# Designing a minibinder for a bacterial STAS domain

A phenylalanine stands out from one helix of the target, a bacterial STAS domain-containing protein, a turn beyond two glycines that leave room for bulky side chains. Two serines lie at one end of this helix and basic residues at the other.

Target sequence: MQIVKIKQDMDAAAMASMKSEFEVLAASPKGIRLDLEKVEFIDSSGVGGIVFLFKRLRERSLDLSLINVDGQPLRLMQELRLGFLIKDIGGDLA

Starting binder: NDDDEEIEKLIDKILKYAEKIIKKLEKEKKKSKDGDIDAIIDFVFHKLLQRIVDFLKKILKNEDEDPETKAEKLRSLLRIFKFWEEFPFR

Modelled complex:
């Protein structure tokens, strides 16, 4: 499993700049865990990137998980019923 | 005026991208082999589209808001839709 720290908020501009990185992660030979500690805001583009990565990894029988999800990103992910991607470690420690 | 024309152009572009995204989602649903994952993806995009439509309605209803501020809100939506349309669902 590979842990990747996201270093900026996940809005449209950030996701455009990370497109190549997400495409590489989608082709990873390992499951991916995204560390959202520094992510204080996520919009529909950020969610789109997460769902893209989830689908691509799942097609290859690999898992996607998120840790250190808090604040606005946590609320949006739960509203969209994507909480199943979030590991308990992030939820209790924030 | 110039700002109103720009706002109309932005709305037209947003509606065109939204239509393309809806068609892609319908196409992917027909190809699906596993309903559980497709249901998750359908729910997420349905909720995200609902949020965007609600936001558009608020922009159109707010007659007191400065046109440049409306245009910037619409540009942020366009960037979101453009990202969704360009990201592969393969």
């Amino acid at each position: 499993m590979q842990i990747v720290k996201i270093k900026q908020d996940m809005d449209a501009a950030a996701m455009a700049s990370m497109k190549s990185e997400f495409e590489v992660l989608a082709a990873s030979p390992k499951g991916i865990r995204l560390d959202l500690e520094k992510v204080e805001f996520i919009d529909s583009s950020g969610v789109g990137g997460i769902v893209f990565l989830f689908k691509r990894l799942r097609e290859r029988s690999l898992d996607l998980s998120l840790i250190n999800v808090d604040g606005q990103p946590l609320r949006l992910m739960q509203e969209l019923r994507l909480g199943f991607l979030i590991k308990d470690i992030g939820g209790d420690l924030a | 005026n110039d700002d109103d024309e720009e706002i109309e152009k932005l709305i037209d572009k947003i509606l065109k991208y939204a239509e393309k995204i809806i068609k892609k989602l319908e196409k992917e649903k027909k190809k699906s082999k596993d309903g559980d994952i497709d249901a998750i993806i359908d729910f997420v995009f349905h909720k995200l589209l609902q949020r965007i439509v609600d936001f558009l309605k608020k922009i159109l209803k707010n007659e007191d808001e400065d046109p440049e501020t409306k245009a910037e809100k619409l540009r942020s939506l366009l960037r979101i839709f453009k990202f969704w349309e360009e990201f592969p669902f393969r």

All structures and binding effects described here are computed; none is measured. Each variant makes one or more swaps in the binder and is compared with the baseline, the best design so far.

## 1. Positions 80, 83 and 89

With valine in place of Ile80, glutamate in place of Phe83 and tyrosine in place of Phe89, predicted binding is much weaker. Phe83 originally lies against target Met15, Ser45 and Gly48, where burying a charge may be costly. The variant cannot be reliably positioned on the target, however, and no single swap can be blamed.

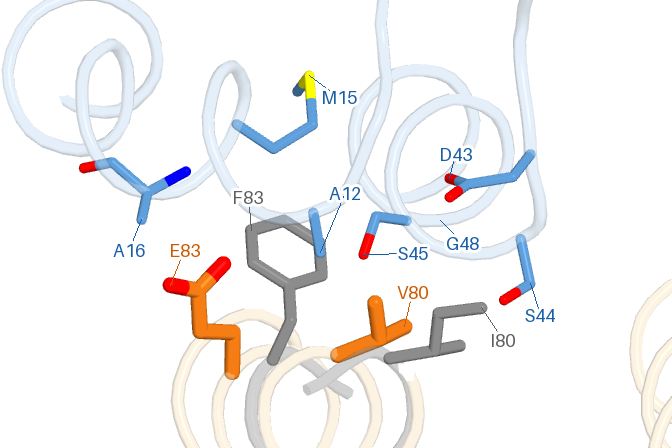
Glutamate in place of Phe83 and valine in place of Ile80, with old side chains gray, new ones orange and target residues, including Met15 and Ser44, blue. These views use one predicted model apiece and draw its polar contacts as dashes; the discussion ignores those that don't recur across predictions.

## 2. Position 90

Serine in place of Arg90 leaves predicted affinity about the same. The arginine only grazes target Lys55 and Arg56, while serine hydrogen-bonds to Arg56 through its own backbone. That terminal bond seems to add little, and the baseline stands.

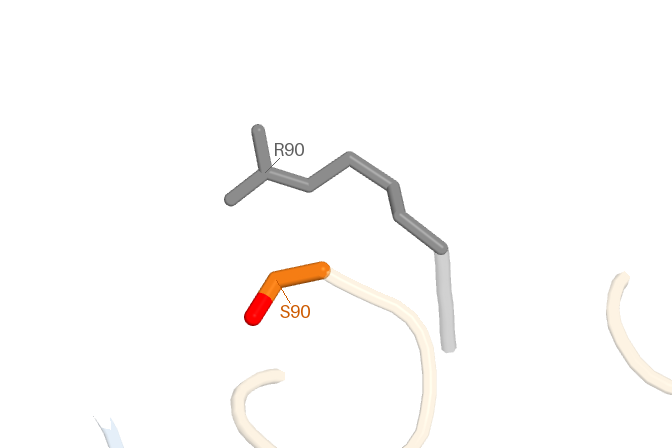
Serine in place of Arg90, with the old binder overlaid on the new pose.

## 3. Position 86

With serine in place of Glu86, predicted binding is essentially unchanged. Both side chains merely brush target Lys19. Binder Arg51 gains contact with target Leu76, without evident benefit, and the swap is not kept.

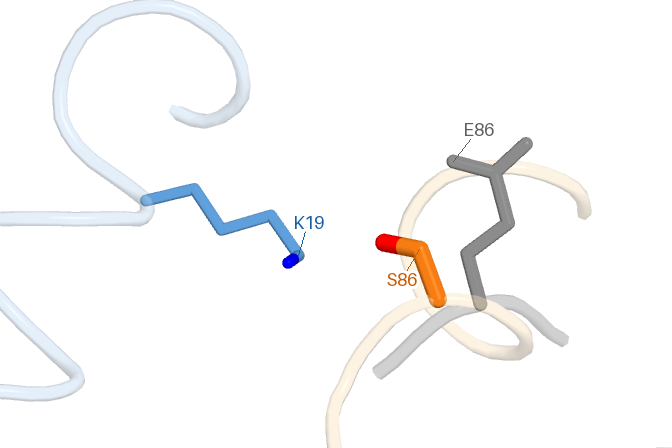
Serine in place of Glu86, beside target Lys19.

## 4. Position 87

Proline in place of Phe87 is predicted to impair binding severely. The phenylalanine reaches from the terminal loop to target Lys19, Gly49 and Phe52; with proline, the arrangement of the complex is uncertain. Proline offers less surface and restricts the backbone, and either could matter.

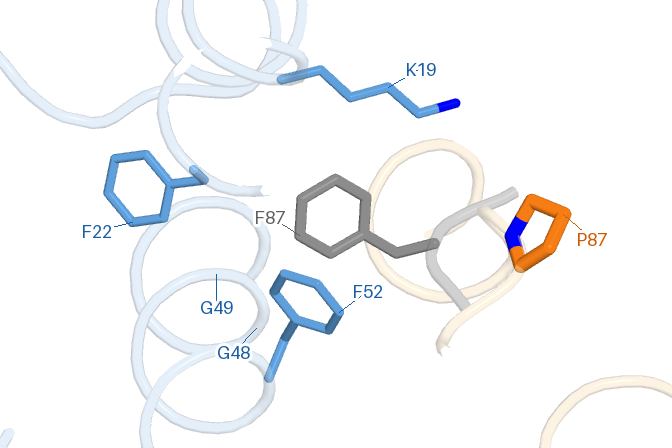
Proline in place of Phe87, overlaid on the earlier pose near target Lys19, Gly49 and Phe52.

## 5. Positions 47, 83 and 87

Valine in place of Lys47, methionine in place of Phe83 and methionine in place of Phe87 give much lower predicted affinity. In the baseline, Lys47 meets target Leu80 and the two rings cover the glycine patch. Flexible methionines may cover it less well, but there is no dependable model of this complex, and the swaps are not separated.

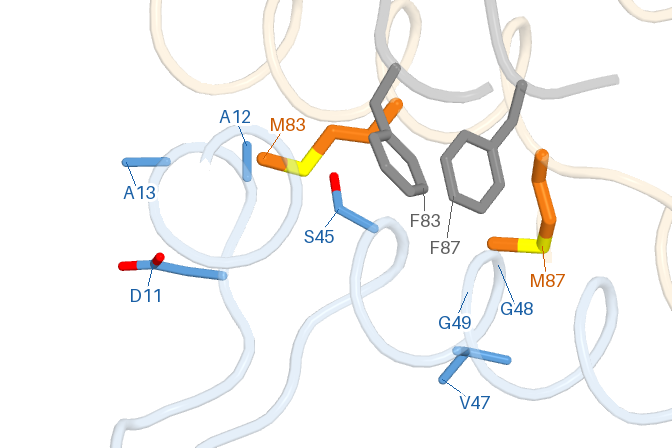
Methionines in place of Phe83 and Phe87, overlaid on the earlier pose near target Ser45, Gly48 and Gly49.

## 6. Position 80

Glutamine in place of Ile80 is predicted to improve binding. Isoleucine, on the third helix, simply rests against target Asp43 and Ser44. Glutamine keeps the Asp43 contact and hydrogen-bonds to both the backbone and side chain of Ser44, so an amide appears to suit this polar spot. Binder Arg51 also gains contact with target Leu76. This variant becomes the baseline.

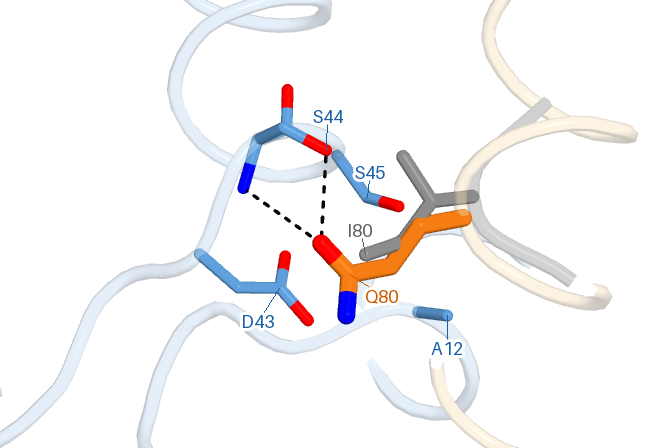
Glutamine in place of Ile80, near target Asp43 and Ser44.

## 7. Position 44

With alanine in place of Val44, predicted affinity is lower. From the second helix, valine touches target Leu80 and Leu82, whereas alanine reaches only Leu82. Binder Ile40 and Phe83 also lose contact with target Phe54 and Gly48, respectively. The smaller side chain probably leaves the hydrophobic patch underfilled.

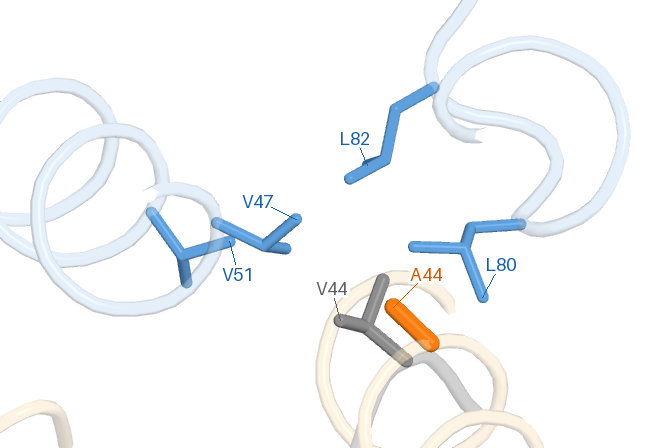
Alanine in place of Val44, near target Leu80 and Leu82.

## 8. Position 37

Histidine in place of Ile37 makes little difference to predicted binding. This second-helix position trades contact with target Lys55 for Phe54 and adds a hydrogen bond to its existing partner, target Arg58. Gains and losses may cancel, and Ile37 stays.

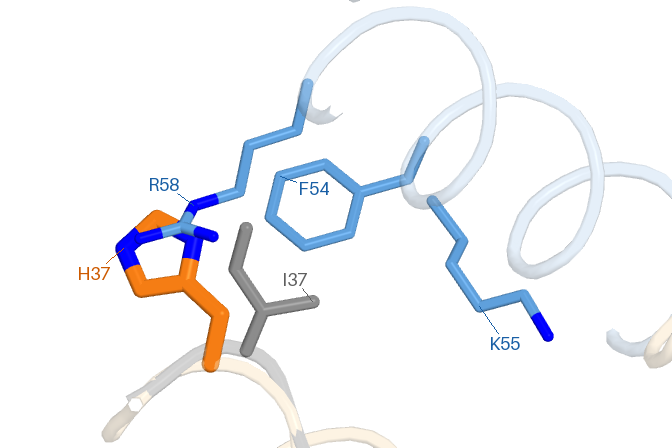
Histidine in place of Ile37, near target Phe54, Lys55 and Arg58.

## 9. Position 83

With histidine in place of Phe83, predicted binding is weaker. This third-helix position still meets target Met15 and Ser45 and gains Ala16, but loses Lys19 and Gly48. A smaller, more polar ring seems a poorer cover for this surface.

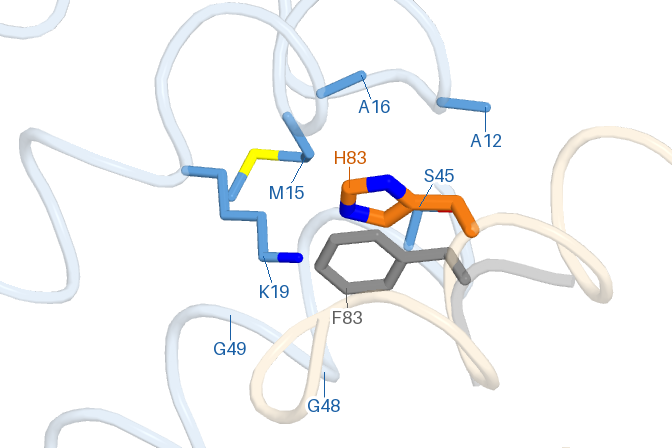
Histidine in place of Phe83, near target Met15, Ala16 and Ser45.

## 10. Position 51

Alanine in place of Arg51 leaves predicted affinity roughly level. The second helix loses a salt bridge to target Glu79 and contact with Leu76, and alanine replaces neither. Exposed salt bridges often yield little because water competes for both charges, which may apply here. The baseline keeps Arg51.

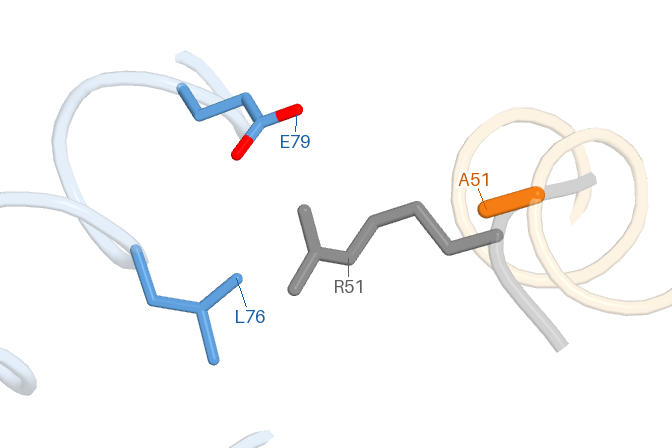
Alanine in place of Arg51, near target Leu76 and Glu79.

## 11. Position 26

With aspartate in place of Glu26, predicted affinity is higher. Neither residue makes lasting contact with the target from this first-helix position. Elsewhere, binder Phe87 gains contact with target Gly49, while binder Ile40 loses target Phe54. These shifts do not clearly explain the gain. Asp26 joins Gln80 in the baseline.

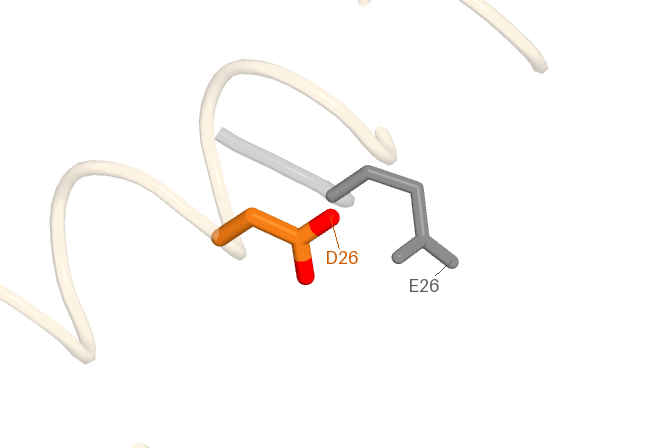
Aspartate in place of Glu26, with no target residue close enough to draw.

## 12. Position 83

Aspartate in place of Phe83 makes predicted binding much weaker. It forms a salt bridge with target Lys19 and a hydrogen bond with Ser45, but gives up Met15, Gly48 and Gly49. The new polar bonds apparently cannot repay the loss of broad nonpolar coverage.

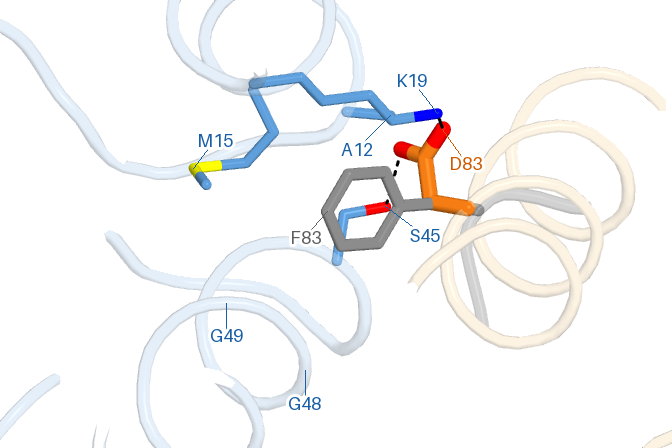
Aspartate in place of Phe83, near target Met15, Lys19 and Ser45.

## 13. Positions 83, 87 and 89

Together, asparagine in place of Phe83, proline in place of Phe87 and leucine in place of Phe89 are predicted to impair binding greatly. Asparagine hydrogen-bonds to target Ser45 and the Ala12 backbone but loses Met15 and both glycines. Proline retains only target Phe52, and leucine finds no stable partner. Contacts with target Lys55 and Arg58, including two salt bridges, also vanish. Proline was harmful alone in variant 4, but its share here is unknown.

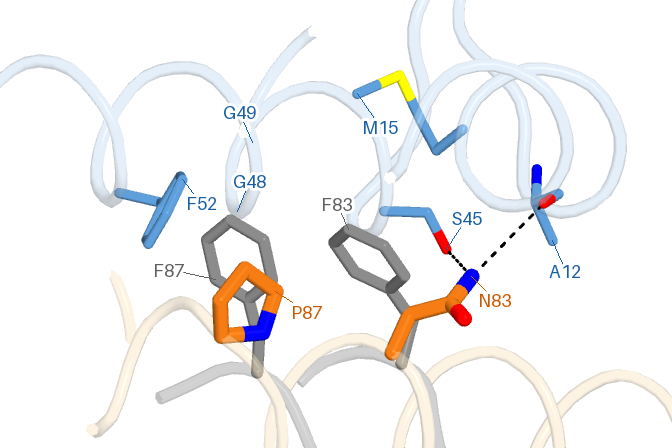
Asparagine in place of Phe83 and proline in place of Phe87, near target Ala12, Ser45 and Phe52.

## 14. Position 3

With leucine in place of Asp3, predicted affinity is much lower. Neither residue engages the target. Binder Phe83 and Trp84 lose target Gly48 and Val47, respectively, while binder Phe89 gains target Phe52, changes that hardly explain so large a drop. Aspartate often stabilizes the start of a helix, so an effect on the binder's fold is possible.

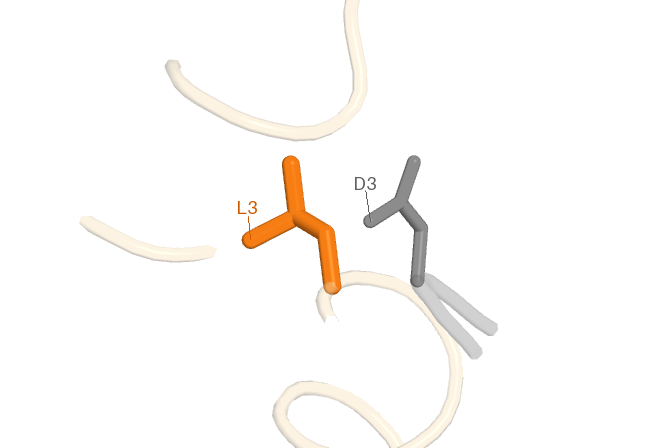
Leucine in place of Asp3, with the old binder overlaid on the new pose.

## 15. Position 28

Threonine in place of Glu28 is predicted to impair binding. Glutamate reaches from the first helix to form a salt bridge with target Lys55, which the short, neutral threonine scarcely touches. The bridge from binder Asp34 to target Arg58 also disappears. Poorer charge pairing with this basic patch is a plausible cause.

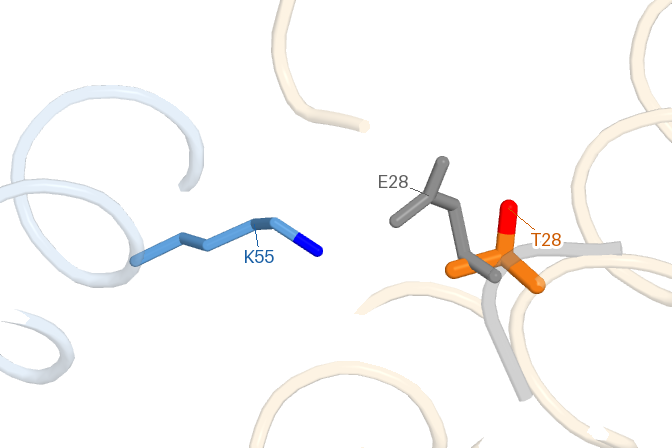
Threonine in place of Glu28, beside target Lys55.

## 16. Positions 34, 87 and 90

With threonine in place of Asp34, leucine in place of Phe87 and serine in place of Arg90, predicted binding is stronger. All three lie in loops. Thr34 gives up the salt bridge to target Arg58, Leu87 keeps target Phe52 while shifting from Gly49 to Gly48, and Ser90 only skims target Arg56.

Binder Phe83 loses both target glycines, but binder Phe89 settles against target Val51 and Phe52. This repacking may underlie the gain, though no single swap can take credit. All three enter the baseline.

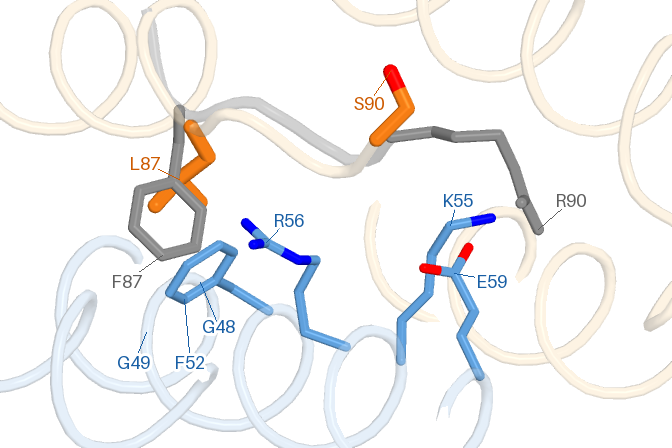
Leucine in place of Phe87 and serine in place of Arg90, near target Gly48, Phe52 and Arg56.

## 17. Position 84

Leucine in place of Trp84 lowers predicted affinity. From the third helix, tryptophan spans target Ser44, Gly48 and Val51 and hydrogen-bonds to the Ser44 backbone. Leucine touches only Ser44, and its side chain has no hydrogen-bond donor. A new contact between binder Phe83 and target Ala16 apparently cannot compensate, so Trp84 stays.

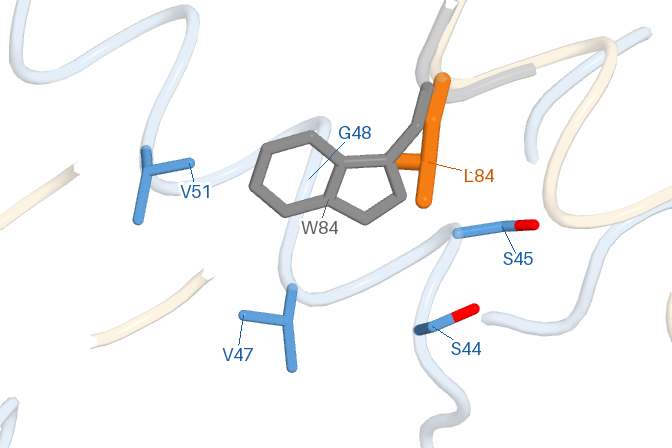
Leucine in place of Trp84, near target Ser44, Gly48 and Val51.

## The final design

Variant 16 is the best overall, with much stronger predicted binding than the start. It carries Asp26, Thr34, Gln80, Leu87 and Ser90.

Final binder: NDDDEEIEKLIDKILKYAEKIIKKLDKEKKKSKTGDIDAIIDFVFHKLLQRIVDFLKKILKNEDEDPETKAEKLRSLLRQFKFWEELPFS

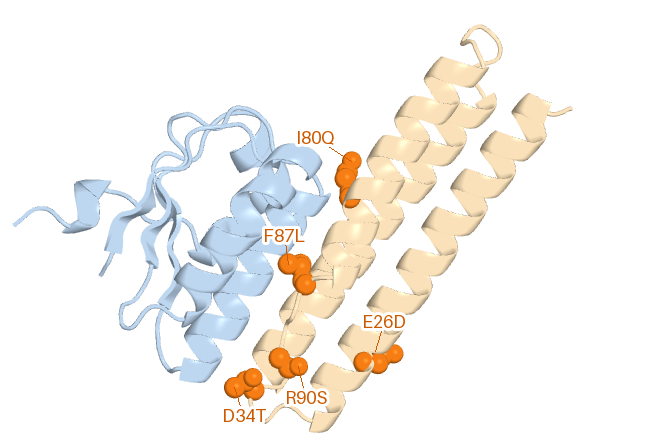
The final complex, with the target pale blue, the binder pale orange and side chains that differ from the start as orange spheres.

## What this target wants

The predictions favor large hydrophobic side chains around the target's glycine patch: binder Phe83 against target Met15, Trp84 across target Gly48 and Val51, and Leu87 and Phe89 around target Phe52. Position 87 need not be aromatic, although leucine is seen only alongside other swaps. On the neighboring target leucines, Leu80 and Leu82, binder Val44 is preferred to alanine.

At the polar edges, the predictions favor binder Gln80 hydrogen-bonding to target Ser44 and binder Glu28 pairing with target Lys55. Binder positions 37, 51, 86 and 90 tolerate the swaps tried. Away from the interface, aspartate is preferred at binder positions 3 and 26, for unclear reasons.

The predictions argue against polar or charged residues at binder position 83, proline at 87, and smaller side chains at 28, 44 or 84.